Student: Which surface of the target does the binder cover?

Tutor: The target is a DUF3055 domain-containing protein from Paenibacillaceae, and the surface in question is mostly beta strand, bordered by loops and parts of helices. The binder is a 94-residue minibinder. Every structure we discuss is computed, and every gain, loss or lack of change is likewise an estimate rather than a measurement.

Student: The target sequence is: MEHYDHLYDVSENANVRFLGFVSEGTRHDFGIVFTHKFYGKPLVICMQTGQSTLLSSEDAINPGYLKKIFRLNSESEAEALASFFQEHLPSLSLEENQY

The starting binder is: SRRVYITDMNVKLSGNLDEEFLQLVLRILLAIAEKLMAVGDKISAKEFSEFLKEVAKKLGLEFESEKEGKEYIYRLKDKNGNRMVIIVPEEQLN

Here is the predicted structure of the unmutated complex.
């Protein structure tokens, strides 16, 4: 076809990171796609459940949000995950590492 | 707590790169990671190509593979023109 959406094509090298997290006997593996597409928000997927979201730096350290989005079973697990993301996803917390 | 992560992977993505497509990218890369862990050692180029072809078929994606010099190139494309290119040096395959 002569005229296409390819006039709006972008091409980029996307960085992908896999992170494993074990808490309370349950394993969670996350794949994270870092692109320039989503205003600095990476796409995060839990490999066990398929749940995904564009995760802001503020949401990444918010246990209540993480519990809902990734359907975690306890506040304790959600708090542990927030700390894990803060430790291992520095690109999500570039401005502040206060909490 | 225990950490497991595969070193950063770089894939070439082209197209609108909408969220739906990026979710497929993660599903493909997860399937690759699981396959490589299940094999336990180097996978052959033929087996890897057949695996990717099957993943693409399951996800409704077009699949092409070729060898260019010392690299294998795998291309996956959705119906909207979004494309994912995976490049694997031949030394990483049997």
């Amino acid at each position: 076809m002569e005229h296409y959406d390819h006039l709006y094509d972008v091409s980029e090298n996307a960085n992908v990171r896999f992170l494993g997290f074990v808490s309370e006997g349950t394993r969670h593996d996350f794949g994270i796609v870092f692109t320039h597409k989503f205003y600095g928000k990476p796409l995060v997927i839990c490999m066990q459940t398929g749940q995904s979201t564009l995760l802001s730096s503020e949401d990444a350290i918010n246990p209540g949000y993480l519990k809902k989005i990734f359907r975690l079973n306890s506040e304790s697990e959600a708090e542990a995950l927030a700390s894990f993301f803060q430790e291992h996803l520095p690109s999500l917390s570039l401005e502040e590492n206060q909490y | 707590s225990r950490r497991v992560y595969i070193t950063d992977m770089n894939v070439k993505l082209s197209g609108n790169l909408d969220e739906e497509f990026l979710q497929l990218v993660l599903r493909i890369l997860l399937a690759i990671a699981e396959k490589l862990m299940a094999v336990g050692d180097k996978i052959s180029a033929k087996e890897f190509s057949e695996f990717l072809k099957e993943v693409a078929k399951k996800l409704g994606l077009e699949f092409e593979s070729e060898k260019e010099g010392k690299e294998y190139i795998y291309r996956l494309k959705d119906k909207n023109g979004n494309r994912m290119v995976i490049i694997v040096p031949e030394e990483q395959l049997n």

Each step tries one or more replacements in the working design, meaning the best binder so far. Does binding survive V4I intact?

Tutor: Yes, in that predicted binding is about the same. Isoleucine adds a carbon to a branched side chain in the binder's first strand. Neither version can be placed reliably on the target, so there are no contacts to compare, and V4 stays.

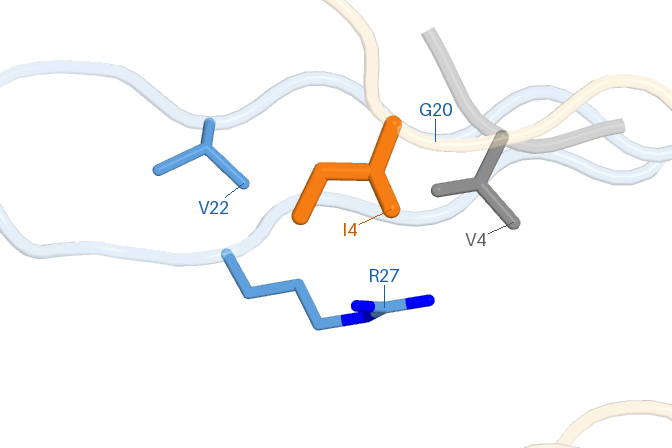
V4I, with the old side chain in gray, the new one in orange, and target G20, V22 and R27 in blue. These views use one predicted model apiece and draw its polar contacts as dashes; only those that persist from model to model count as bonds in the text.

Student: After V11F, does the binder attach better than before?

Tutor: No, it is predicted to attach about as before. This puts a large aromatic ring farther along the first strand, but the binder's position remains uncertain. We keep V11.

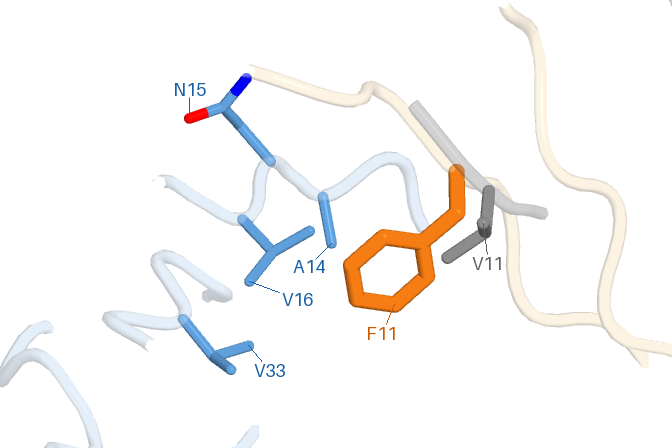
V11F, shown with target A14, N15, V16 and V33.

Student: Estimate whether L17E improves, impairs or maintains binding.

Tutor: It likely impairs binding, according to the prediction. A hydrophobic residue in a binder loop becomes negatively charged. Without a dependable pose for either version, the loss cannot be traced to a contact. L17 stays.

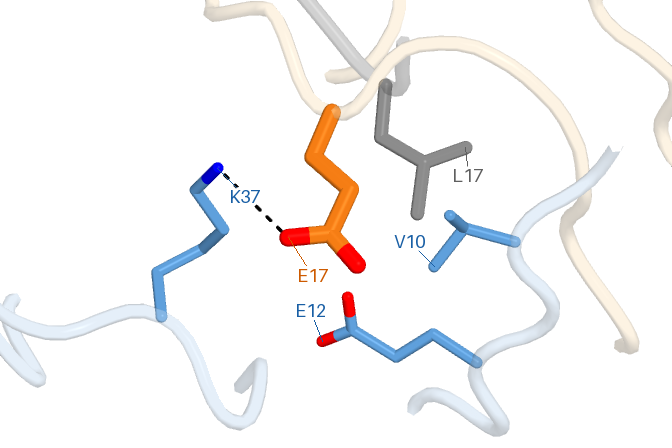
L17E, shown with target V10, E12 and K37.

Student: Is binding enhanced by E19H?

Tutor: No, predicted binding is essentially unaltered. Histidine removes a negative charge from the binder's first helix, and the complex still has no clear arrangement. E19 is retained.

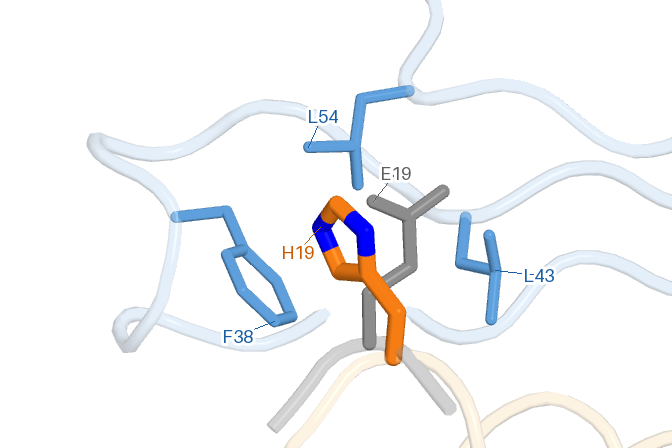
E19H, shown with target F38, L43 and L54.

Student: Does binding hold up after R2L?

Tutor: Yes, it is computed to be much the same. Trading a positive charge for a hydrophobic side chain in the binder's opening loop leaves its placement unresolved. The starting sequence remains the working design.

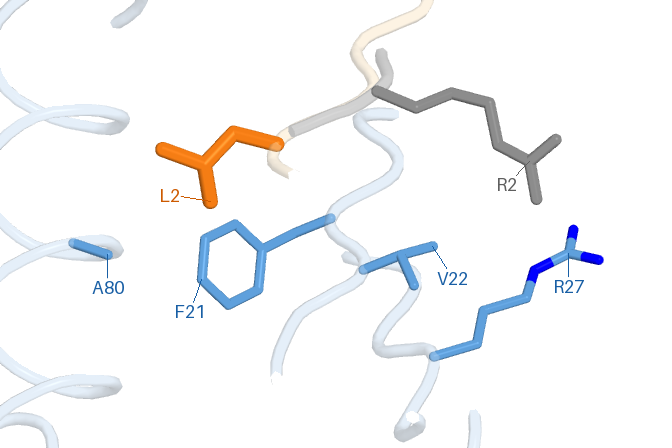
R2L, shown with target F21, V22, R27 and A80.

Student: Does the binder attach better with T7F?

Tutor: Yes, it is predicted to attach better, and it now has a well-defined pose. Binder F7, in the first strand, makes a backbone-to-backbone hydrogen bond with target F18 and rests against that residue. Backbone bonding needs no particular side chain, so the likely advantage is the ring, which offers more hydrophobic surface than threonine and may hold the strands in register. T7F enters the working design.

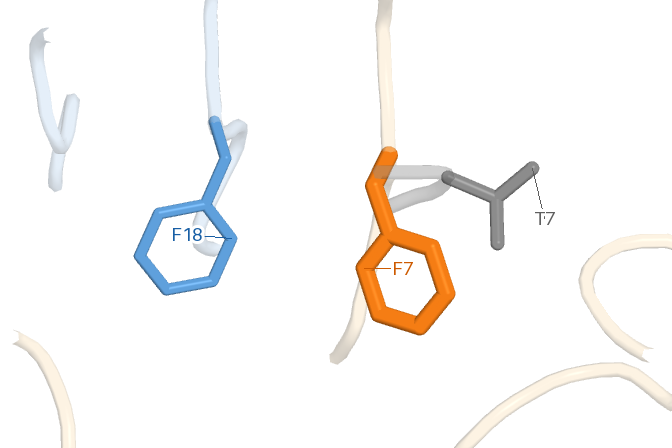
T7F, shown with target F18.

Student: Would N10H improve, impair or maintain binding?

Tutor: It is expected to maintain it. Binder N10, in the first strand, hydrogen-bonds to target N15. Histidine keeps that bond, adds bonds to target N13 and the backbone of A14, and lies against N13. Polar groups give up bonds with water to pair with each other, which may explain why the additions bring no clear gain. N10 stays.

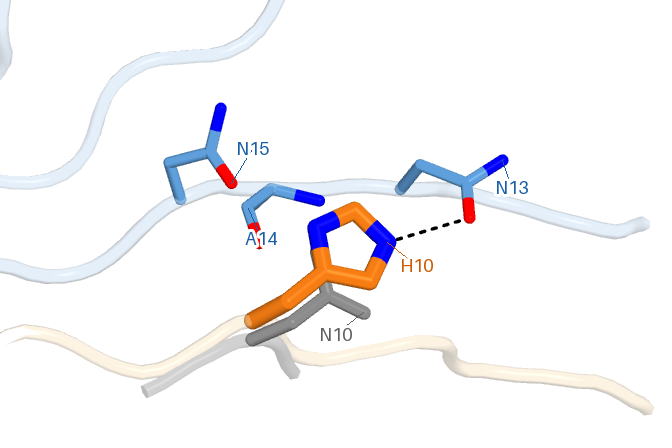
N10H, shown with target N13, A14 and N15.

Student: Does M37Q enhance binding?

Tutor: No, modelled binding is essentially unchanged. Binder M37, in the first helix, sits against target R27 and D29. Glutamine is similar in length, touches both and adds a hydrogen bond to D29, perhaps just offsetting the cost of burying a more polar group. We keep M37.

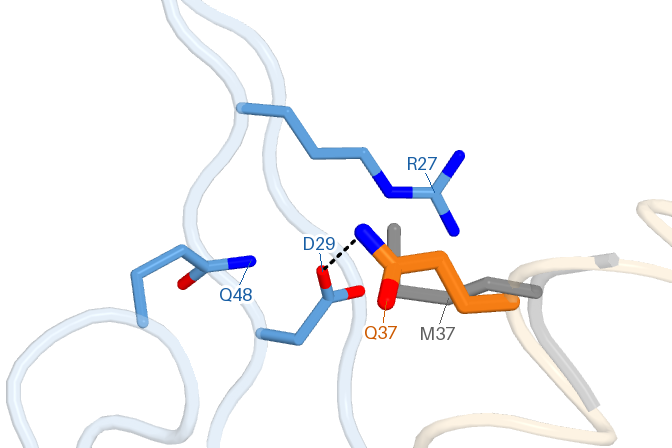
M37Q, shown with target R27, D29 and Q48.

Student: Does binding survive S49A intact?

Tutor: Yes, it is predicted to remain intact. Position 49 is in the binder's second helix, and neither serine nor alanine makes a lasting target contact, so the hydroxyl seems to matter little to the interface. S49 stays.

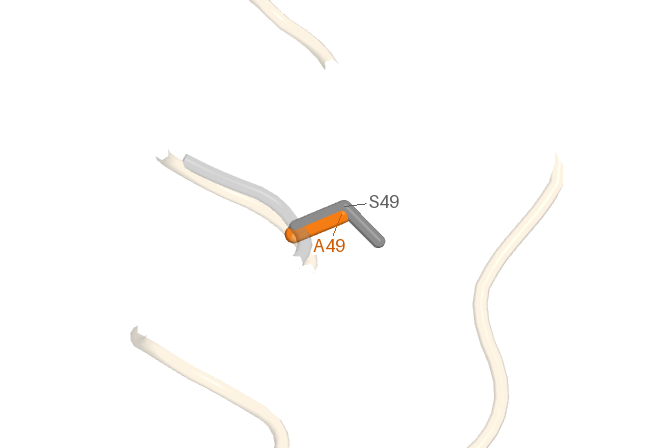
S49A, with no target residue close enough to be drawn.

Student: After D8G, does the binder attach better?

Tutor: No, it is predicted to attach less well. Binder D8, in the first strand, lies against target R17 and forms a salt bridge with it. With glycine, the binder no longer has a reliable pose. Losing the charge pair is a plausible cause, and glycine may also loosen the strand. D8 is retained.

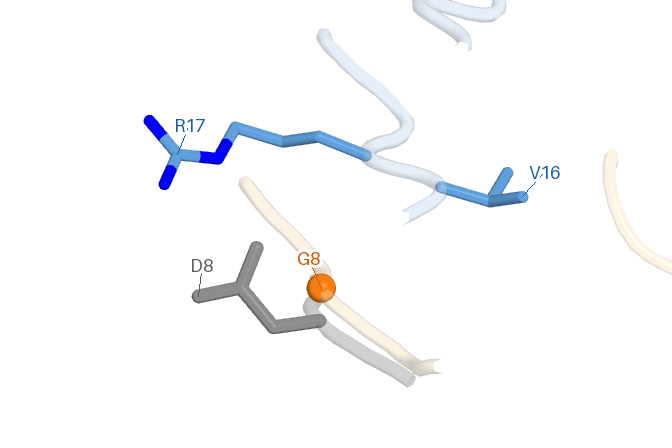
D8G, shown with target V16 and R17.

Student: Estimate the effect of D8L on binding.

Tutor: It likely impairs it, and the predicted loss is large. Leucine has bulk to offer target R17 but cannot form aspartate's salt bridge, and the pose again becomes uncertain. Since both a tiny and a bulky neutral residue fare worse, the negative charge probably matters. We keep D8.

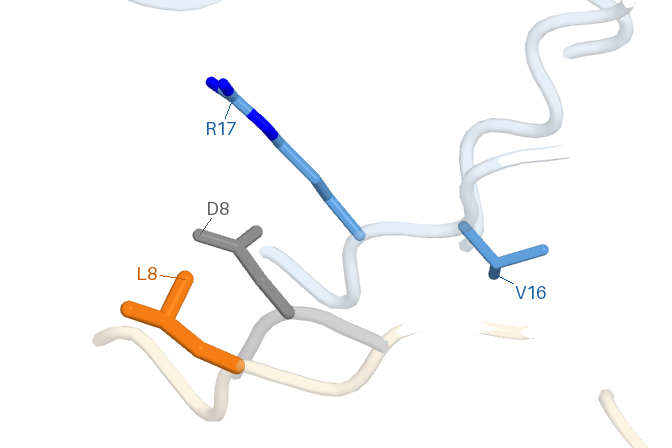
D8L, shown with target V16 and R17.

Student: Is binding enhanced by E34R?

Tutor: Yes, predicted binding is enhanced. The replacement reverses a charge in the binder's first helix, yet neither residue has a consistent target contact at this step, so the contacts do not explain the gain. A longer-range electrostatic effect is possible. E34R joins T7F in the working design.

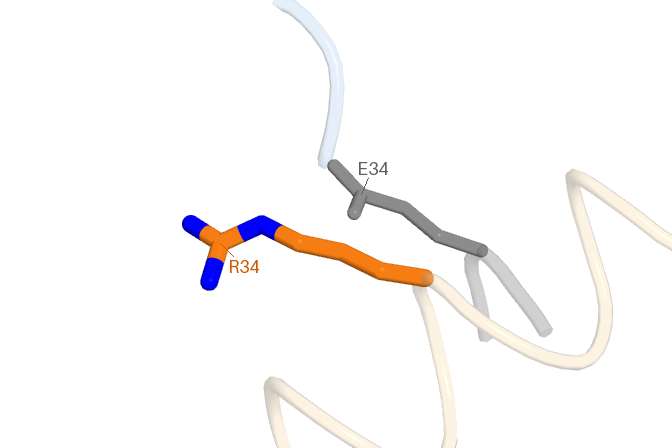
E34R, with no target residue near enough to be shown.

Student: Does binding survive L13A and A33G together?

Tutor: Yes, and it is predicted to improve greatly. In the binder's first strand, A13 keeps the backbone hydrogen bond that L13 makes with target E12. In the first helix, A33 presses against target F18 and M47, whereas G33 only grazes them.

Elsewhere, binder S14 gains a hydrogen bond to target S11, binder L29 meets target V16, and binder L30 meets target G50, while binder R2 loses touch with target A80. The smaller residues may let the strand and helix settle differently against the target. Neither replacement is tried alone, so the credit cannot be divided, and both are carried forward.

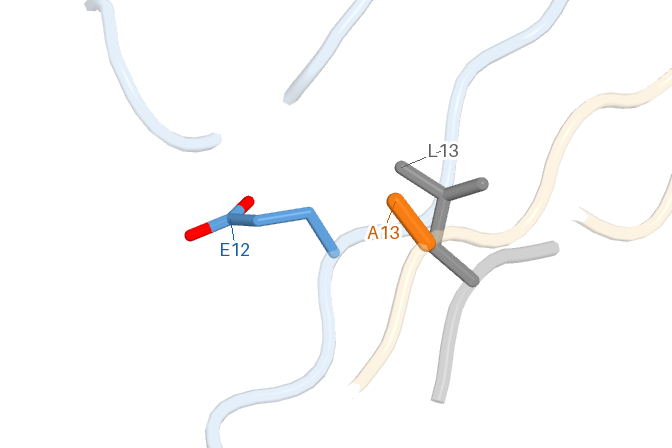
L13A, shown with target E12.

Student: With R3M and L17H, does the binder attach better?

Tutor: No, computed attachment is about as before. In the first strand, binder R3 touches target V22, while M3 reaches target F84 and H88 instead. In the loop, H17 keeps leucine's contacts with target V10 and E12 and adds a hydrogen bond to the V10 backbone. Binder S1 also meets target F21 and S23, and binder R2 pairs its backbone with target V22. These contacts bring no evident net benefit, and neither replacement is kept.

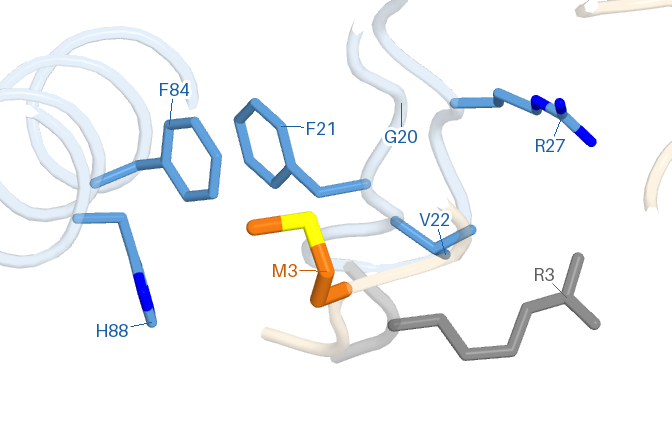
R3M, shown with target G20, F21, V22, R27, F84 and H88.

Student: Would N10S with L26A improve, impair or maintain binding?

Tutor: The pair is expected to impair it. In the working design, binder N10 hydrogen-bonds to target N15 and the backbone of A14, and the shorter serine keeps only the N15 bond. In the first helix, binder L26 rests on target I45, a hydrophobic contact that alanine loses. Either loss, or both, could be responsible. N10 and L26 stay.

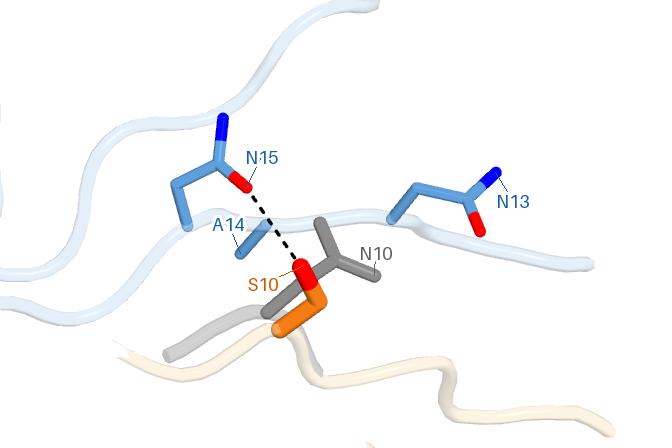
N10S, shown with target N13, A14 and N15.

Student: Does L17Y enhance binding?

Tutor: No, it is essentially unaltered in the prediction. Tyrosine in this binder loop lies against target V10 and E12 just as leucine does, so L17 stays. The nearby negative charge of E12 might also explain the poorer result with L17E, although that variant has no reliable pose to check.

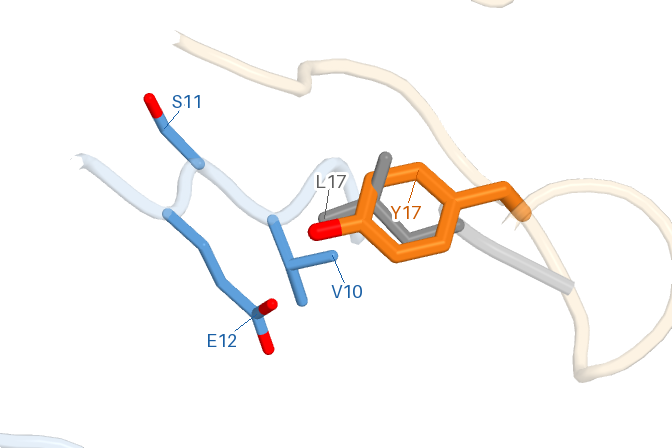
L17Y, shown with target V10, S11 and E12.

Student: Does binding survive D41Y intact?

Tutor: Yes, and predicted binding improves. Binder D41, in a loop, has no persistent target contact. Tyrosine lies against target F18, L19 and G20, and hydrogen-bonds to the backbones of L19 and G20 and to D29. A backbone hydrogen bond between binder M37 and target R27 is lost. Tyrosine plausibly suits this spot because its ring covers nonpolar surface while its hydroxyl can reach polar partners. Removing a negative charge near target D29 may help too. D41Y is kept.

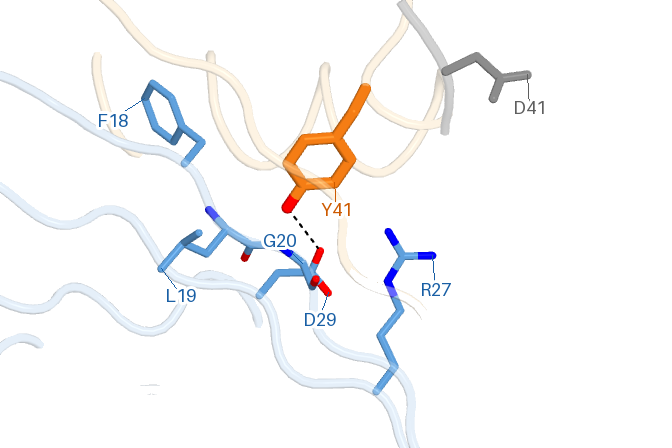
D41Y, shown with target F18, L19, G20, R27 and D29.

Student: Which design is best overall?

Tutor: The one carrying T7F, L13A, A33G, E34R and D41Y. It is predicted to bind far better than the start, with a confidently modelled interface.

Its sequence is: SRRVYIFDMNVKASGNLDEEFLQLVLRILLAIGRKLMAVGYKISAKEFSEFLKEVAKKLGLEFESEKEGKEYIYRLKDKNGNRMVIIVPEEQLN

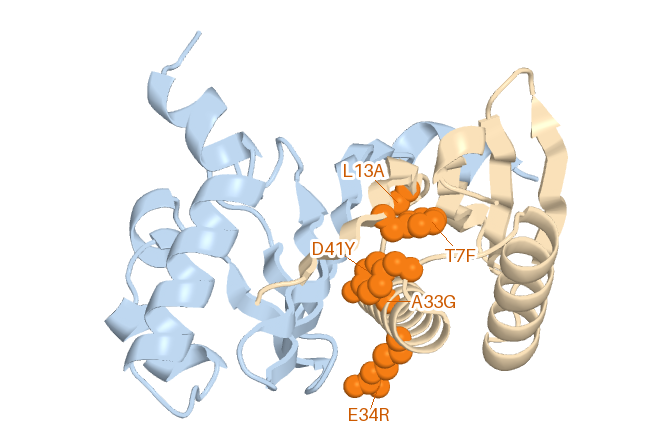
The whole final complex, with the target in pale blue, the binder in pale orange, and side chains that differ from the start as orange spheres.

Student: What does this target want from a binder?

Tutor: The predictions favor a long strand paired with the target's own. Binder R3, Y5, F7, M9, V11, A13 and G15 make backbone hydrogen bonds with target V22, G20, F18, V16, A14, E12 and V10, respectively. Along that strand, they favor an aromatic ring at binder position 7 and a negative charge at position 8, opposite target R17.

They also favor hydrophobic cover for target F18, supplied by binder F7, M9, I32, L36 and Y41, with the tyrosine adding hydrogen bonds nearby. The first helix broadens the interface: binder L26 and L29 meet target I45, and binder L30 and M37 meet target M47. Arginine is preferred to glutamate at binder position 34, and in the final model it hydrogen-bonds to the target M47 backbone. Small residues at binder positions 13 and 33 are favored as a pair.

The predictions argue against removing the charge at binder position 8, shortening N10 and L26 together, or placing glutamate at position 17, though that last result comes from designs with uncertain poses. Extra hydrogen bonds are no guarantee either: those added at binder positions 10, 17 and 37 come with no clear gain in predicted binding.